# Mutating a minibinder against bacterial D-aminoacyl-tRNA deacylase

The target was bacterial D-aminoacyl-tRNA deacylase: MKAVIQRVKKASILVESKIISEIGYGLLVLICVEKEDDEKVLDWIAKKIVNLRIFPDENGKFNLSVKDIKGEILLVSNFTVCGLLKKGTRPTFHLASEPEKAEKLLKILYEKIKNKGISVKEGVFGAYMEVHLINDGPVTLYLEYPYKNEKN

The starting binder was: DMPGLIVIIQARPGHRLHIWVFDADDRLLLDVEVSQDEPDYRGLDPTVPMDIIRIALAAAREAERLNS

All structures and binding effects described here were computed, and it would take experiments to confirm them.

## Round 1: Asp26Lys

Asp26, in a binder loop, formed a salt bridge with the target's Lys48. Changing it to lysine was expected to hurt, and the starting design stayed. The variant could not be placed reliably on the target, probably because an attraction had become a repulsion between positive charges.

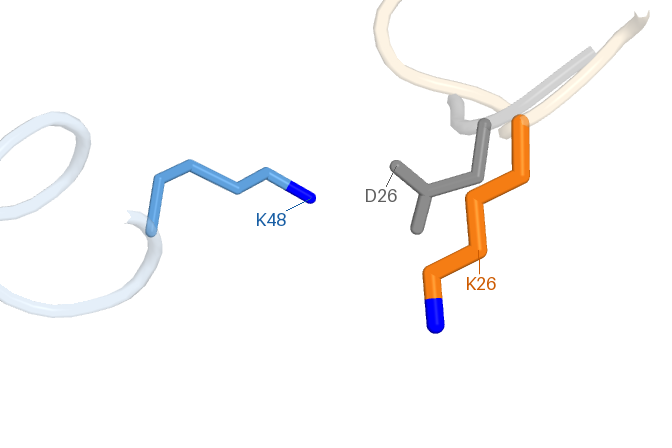
Asp26Lys beside target Lys48, with the old side chain in gray, the new one in orange and the target residue in blue. These views use one predicted model apiece and draw its polar contacts as dashes; the description keeps to bonds found in a majority of the models.

## Round 2: Asn67Tyr

Asn67, on the binder's helix, touched target Leu133 and hydrogen bonded to target Asn135. Tyrosine was expected to hurt and was dropped. No dependable binding geometry emerged, but the ring may have been too large for a spot that suited a small amide.

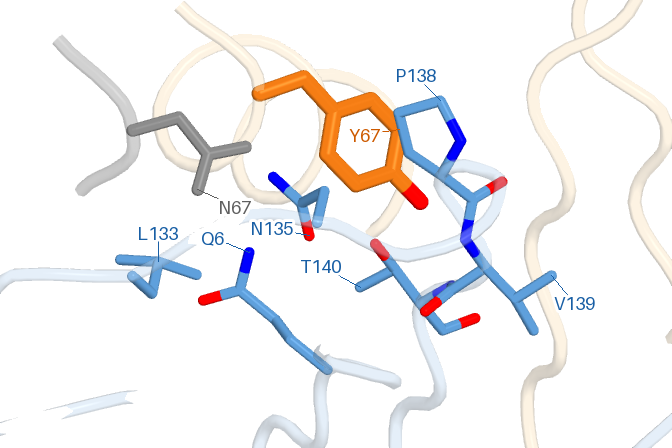
Asn67Tyr overlaid on the earlier design's pose, near target Gln6, Leu133, Asn135 and Thr140.

## Round 3: Asp26Leu

Leucine replaced the loop aspartate that paired with target Lys48. This was expected to hurt badly, so Asp26 remained. The modelled complex was uncertain. Since both lysine and leucine fared poorly here, loss of the salt bridge was the likely common cause, though it did not explain why leucine did so badly.

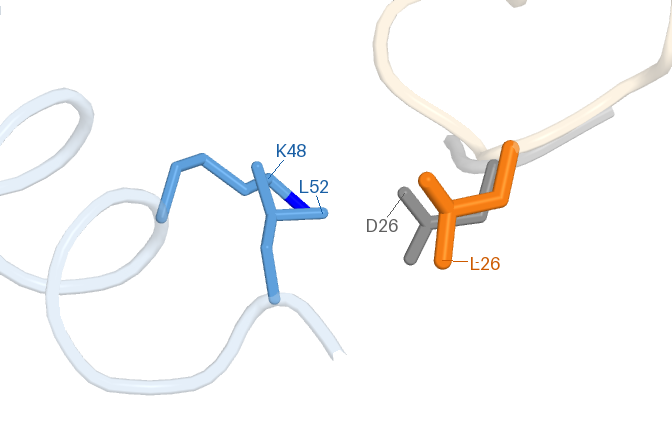
Asp26Leu with target Lys48 and Leu52.

## Round 4: Gln10Glu

Gln10, on the binder's first strand, rested against target Val139. Glutamate was expected to make little difference and was not adopted. It touched target Phe62 as well as Val139, while binder Asp51 gained a hydrogen bond to target Tyr147. Its close resemblance to glutamine in shape probably made it an easy fit.

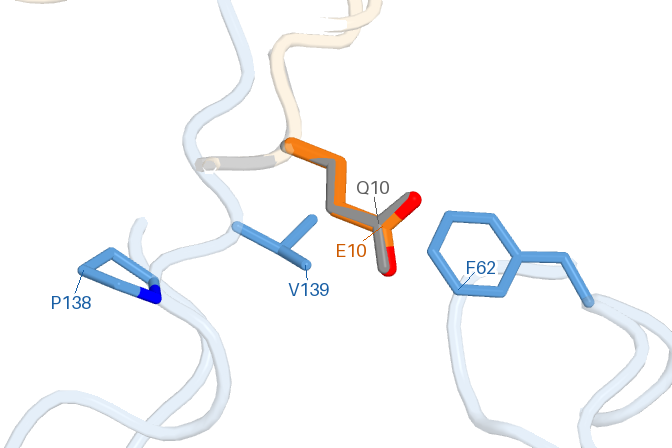
Gln10Glu with target Phe62, Pro138 and Val139.

## Round 5: Arg65Thr

Arg65, on the binder's helix, only grazed target Asn78 and Thr80. The expected effect of threonine was neutral, and arginine stayed. Thr65 had no lasting contact with the target, and contacts elsewhere were both gained and lost. The position seemed too peripheral to matter much.

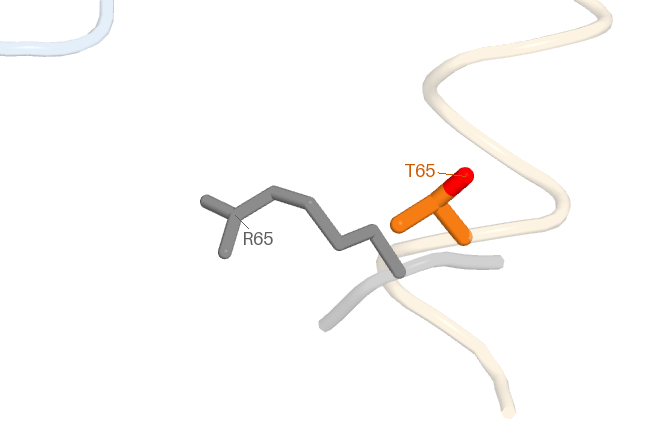
Arg65Thr, with the old binder overlaid on the new pose and no target residue close enough to draw.

## Round 6: Ile8Phe

Ile8, on the binder's first strand, nestled against target Ile54 and Leu141. Phenylalanine was expected to hurt and was discarded. It gave no trustworthy placement on the target. Both side chains are hydrophobic, so the likely problem was fitting a wide, rigid ring into space suited to isoleucine.

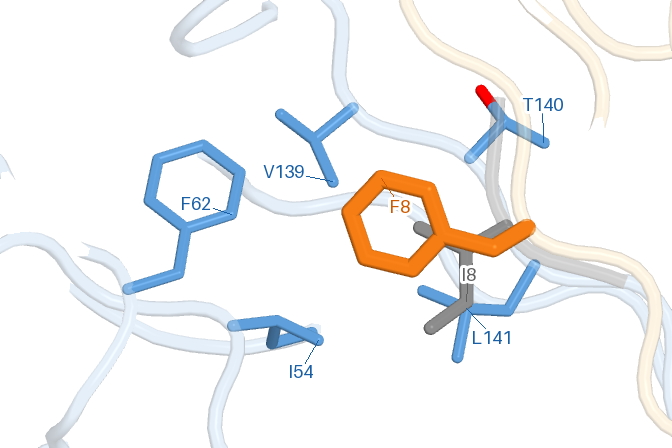
Ile8Phe among target Ile54, Phe62, Val139 and Leu141.

## Round 7: Pro3Glu

Pro3, in the binder's N-terminal loop, made a backbone-to-backbone hydrogen bond with target Tyr147. Glutamate was expected to help, and this variant became the best design so far.

Glu3 kept that bond and added a hydrogen bond to target Tyr145. Packing shifted too: binder Ile55 reached target Tyr147 and binder Asn67 reached target Pro138, while binder Leu5 and Ala59 left target Tyr142. The benefit may have come from the new bond, or from freeing the backbone of proline's ring.

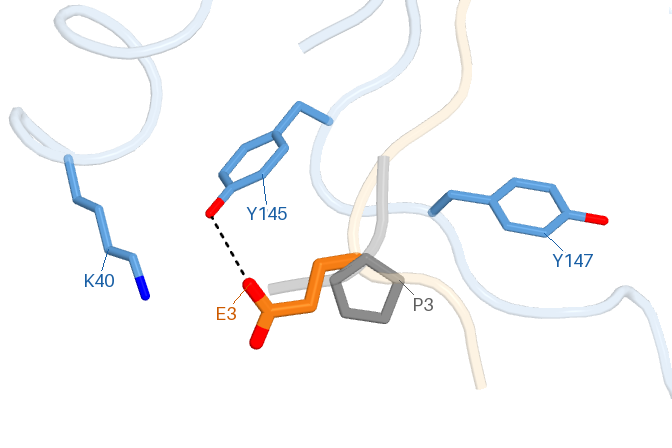
Pro3Glu with target Lys40, Tyr145 and Tyr147.

## Round 8: Gln10Glu

With Glu3 in place, binder Gln10 lay against target Phe62 and Val139. Glutamate was again expected to neither help nor hurt, and it was left out. It kept the same partners, suggesting that they were largely indifferent to the added charge.

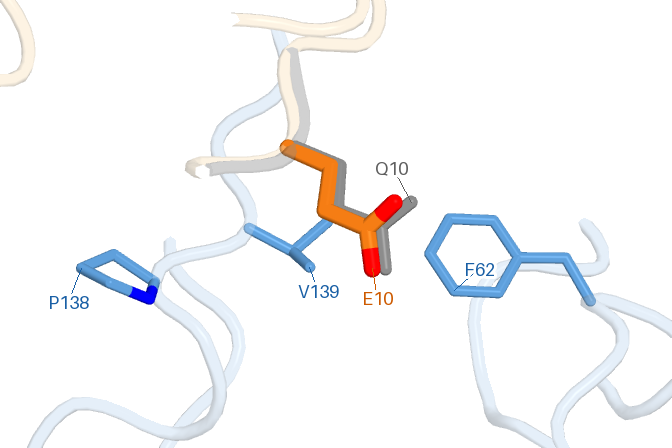
Gln10Glu beside target Phe62, Pro138 and Val139.

## Round 9: Ile55Met

Ile55, on the binder's helix, leaned on target Tyr147. Little change was expected from methionine, so isoleucine stayed. The longer chain touched target Leu85 as well as Tyr147, and binder Glu62 also reached that leucine. The cost of ordering a flexible side chain may have offset the extra packing.

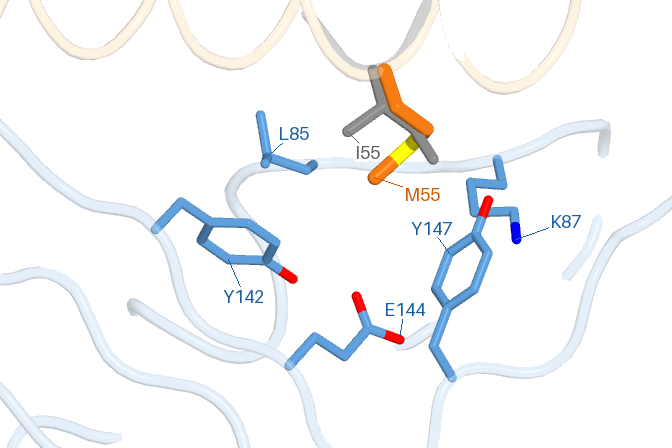
Ile55Met with target Leu85, Tyr142 and Tyr147.

## Round 10: Gly4His

Gly4, just before the binder's first strand, brushed target Glu144, Tyr145 and Tyr147. Histidine was expected to hurt severely and was rejected. No reliable bound arrangement was found. Glycine needs little room and allows unusual backbone angles, and either property could have mattered this close to the target.

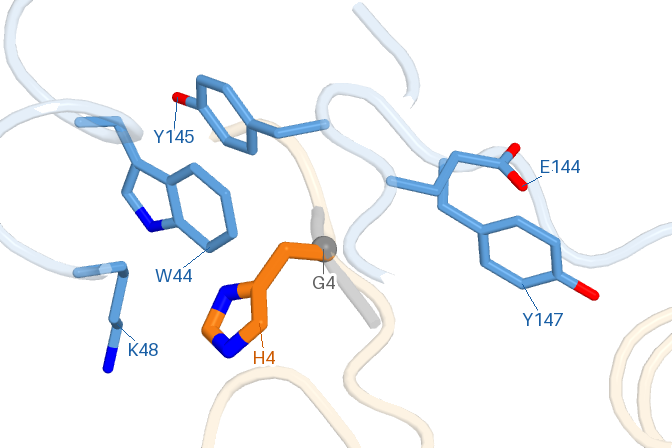
Gly4His near target Trp44, Glu144, Tyr145 and Tyr147.

## Round 11: Ile9His

The backbone of binder Ile9, in the first strand, hydrogen bonded to that of target Thr140. The mutation to histidine was expected to hurt and was not kept. That bond survived, but binder Ala58 lost target Leu85 and binder Asn67 lost target Pro138, while binder Ala59 regained target Tyr142. Replacing a hydrophobic, strand-favoring residue may have disturbed how the helix sat.

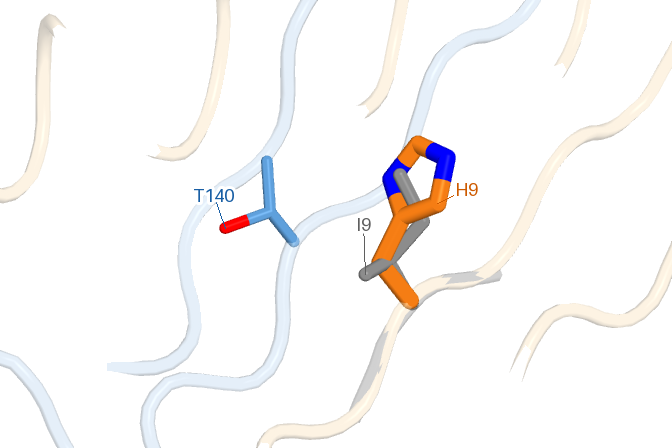
Ile9His next to target Thr140.

## Round 12: Gln10Leu

Leucine took the place of binder Gln10, which contacted target Phe62 and Val139. Binding was expected to stay about the same, and glutamine was retained. Leu10 touched only Phe62. With amide, acid and hydrocarbon side chains faring alike, this position appeared tolerant.

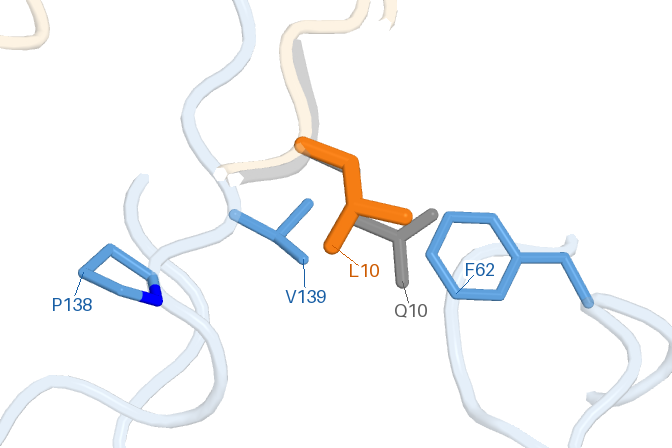
Gln10Leu with target Phe62, Pro138 and Val139.

## Round 13: Glu62Met

Glu62, on the binder's helix, sat against target Leu84. Methionine was expected to help greatly, and it joined Glu3 in the best design so far.

Met62 kept the Leu84 contact and also reached target Val4, while binder Ala24 gained a backbone hydrogen bond to target Trp44. That bond had also appeared in neutral rounds, so it was unlikely to be the main cause. More probably, this hydrophobic patch preferred methionine to a carboxylate, which is costly to pull out of water.

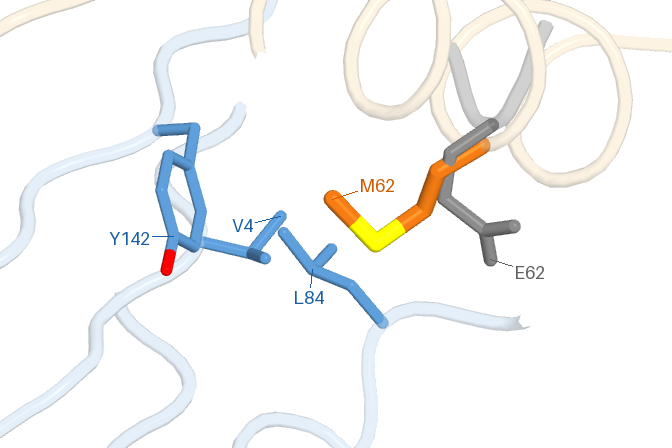
Glu62Met with target Val4, Leu84 and Tyr142.

## Round 14: Ile55Thr

In the best design so far, the helix residue Ile55 touched target Tyr142 and Tyr147. Threonine was expected to help and was carried forward with Glu3 and Met62.

Thr55 hydrogen bonded to target Tyr147, and binder Asp51 engaged the same tyrosine through backbone and side-chain hydrogen bonds. A small polar residue seemed to suit this spot better than isoleucine or methionine, perhaps because it offered the tyrosine a bonding partner and left room for Asp51.

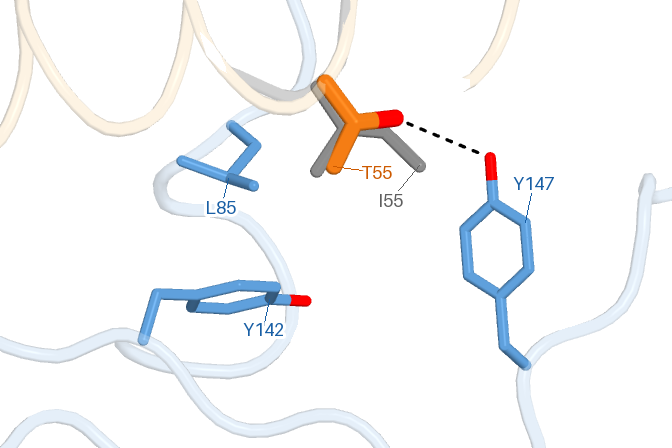
Ile55Thr with target Leu85, Tyr142 and Tyr147.

## Round 15: Ile53Val

Ile53, on the binder's helix, made no persistent contact with the target. Valine was expected to have essentially no effect and was not taken up. It made no such contact either, and trimming a methyl group away from the interface presumably changed little.

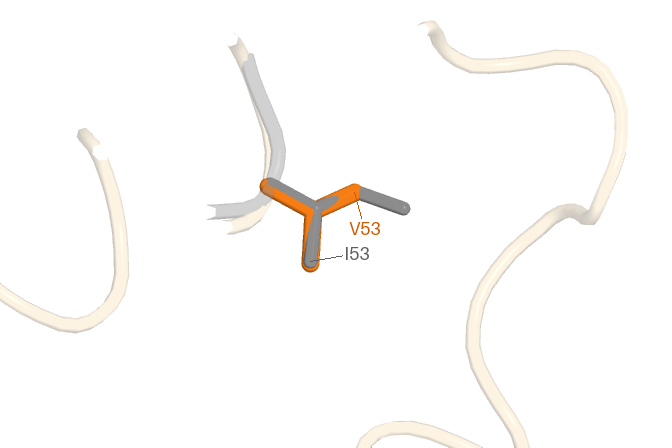
Ile53Val, with no target residue near enough to be shown.

## Round 16: Ala63Ile

Ala63, on the binder's helix, lay against target Thr140. Isoleucine was expected to hurt a great deal, so alanine stayed. Ile63 still touched Thr140, but binder Asn67 lost its contact with target Pro138. That small change hardly explained so large a penalty, though a bulky, branched side chain may have crowded the helix where it met the target.

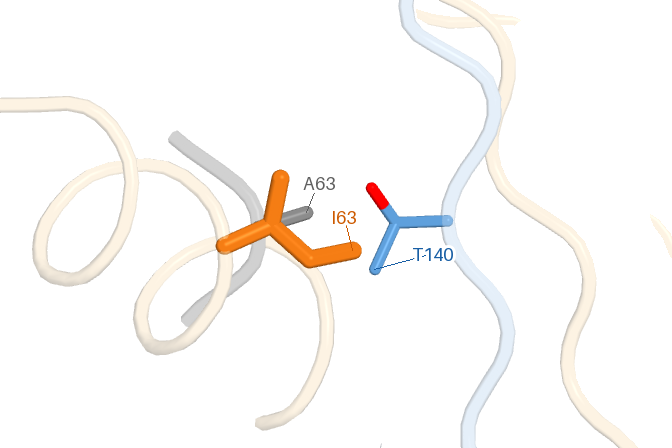
Ala63Ile against target Thr140.

## Round 17: Gln10Glu

Binder Gln10, still touching target Phe62 and Val139, was changed to glutamate with Met62 and Thr55 now present. Once more the expected effect was negligible, and glutamine remained. The contacts were unchanged, and the helix mutations had apparently done nothing to make this position sensitive to the charge.

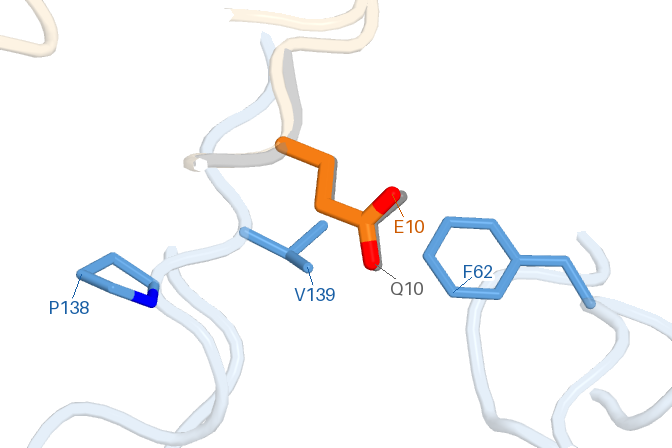
Gln10Glu alongside target Phe62, Pro138 and Val139.

## Round 18: Met62Glu

Binder Met62, in contact with target Val4 and Leu84, was returned to glutamate. The reversal was expected to hurt, and methionine was kept. Glu62 touched target Leu84 and Leu85 but no longer reached Val4, supporting the idea that this patch favored a hydrophobic side chain.

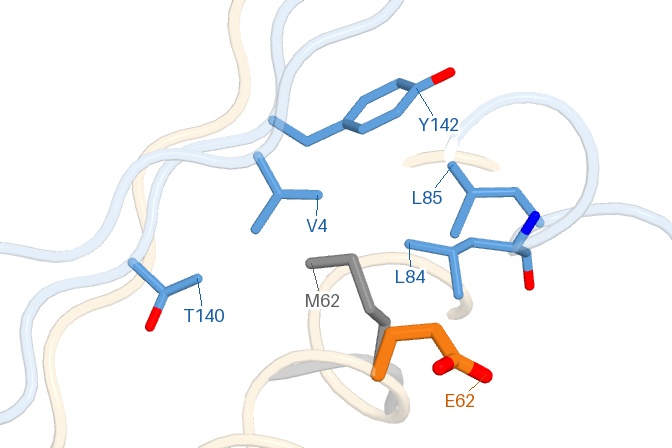
Met62Glu with target Val4, Leu84 and Leu85.

## The resulting design

The best design overall carried Pro3Glu, Ile55Thr and Glu62Met: DMEGLIVIIQARPGHRLHIWVFDADDRLLLDVEVSQDEPDYRGLDPTVPMDIIRTALAAARMAERLNS

Together, these mutations were expected to help greatly relative to the start, and the interface was predicted with confidence.

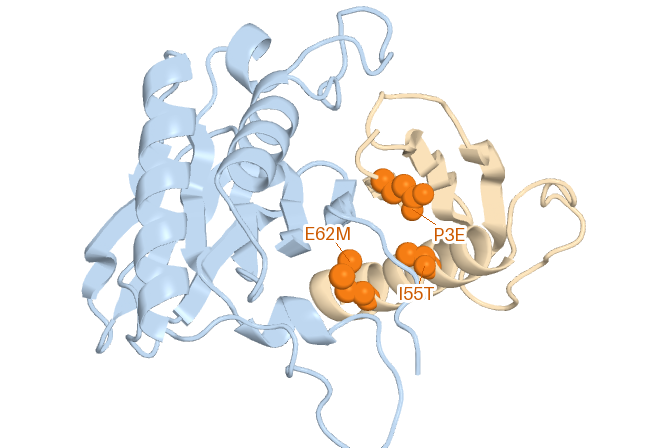
The whole final complex, with the target in pale blue, the binder in pale orange and the mutated side chains as orange spheres.

## What the predictions favored against this target

The predictions favored a binder strand paired with the target's C-terminal strand and its flanking loops. Binder residues 3, 5, 7, 9 and 11 made backbone hydrogen bonds to target Tyr147, Glu144, Tyr142, Thr140 and Pro138, respectively. Aliphatic side chains supported the pairing: binder Ile6, never varied, met target Trp44, Leu52 and Leu143, and binder Ile8 met target Ile54 and Leu141.

Around that strand, the preferred binder had a long hydrophobic side chain at 62 for target Val4 and Leu84, a small hydroxyl-bearing one at 55 for target Tyr147, and glutamate at 3 for target Tyr145. It also kept an acid at 26 opposite target Lys48, and a compact amide at 67 bonding to target Gln6, Asn135 and Thr140.

The predictions argued against removing the acid at binder position 26, putting histidine at 9, or adding bulk at Gly4, Ile8, Ala63 or Asn67, although only one larger residue was tried at each of those sites. Binder positions 10, 53 and 65 tolerated the mutations tested, with no expected gain in binding.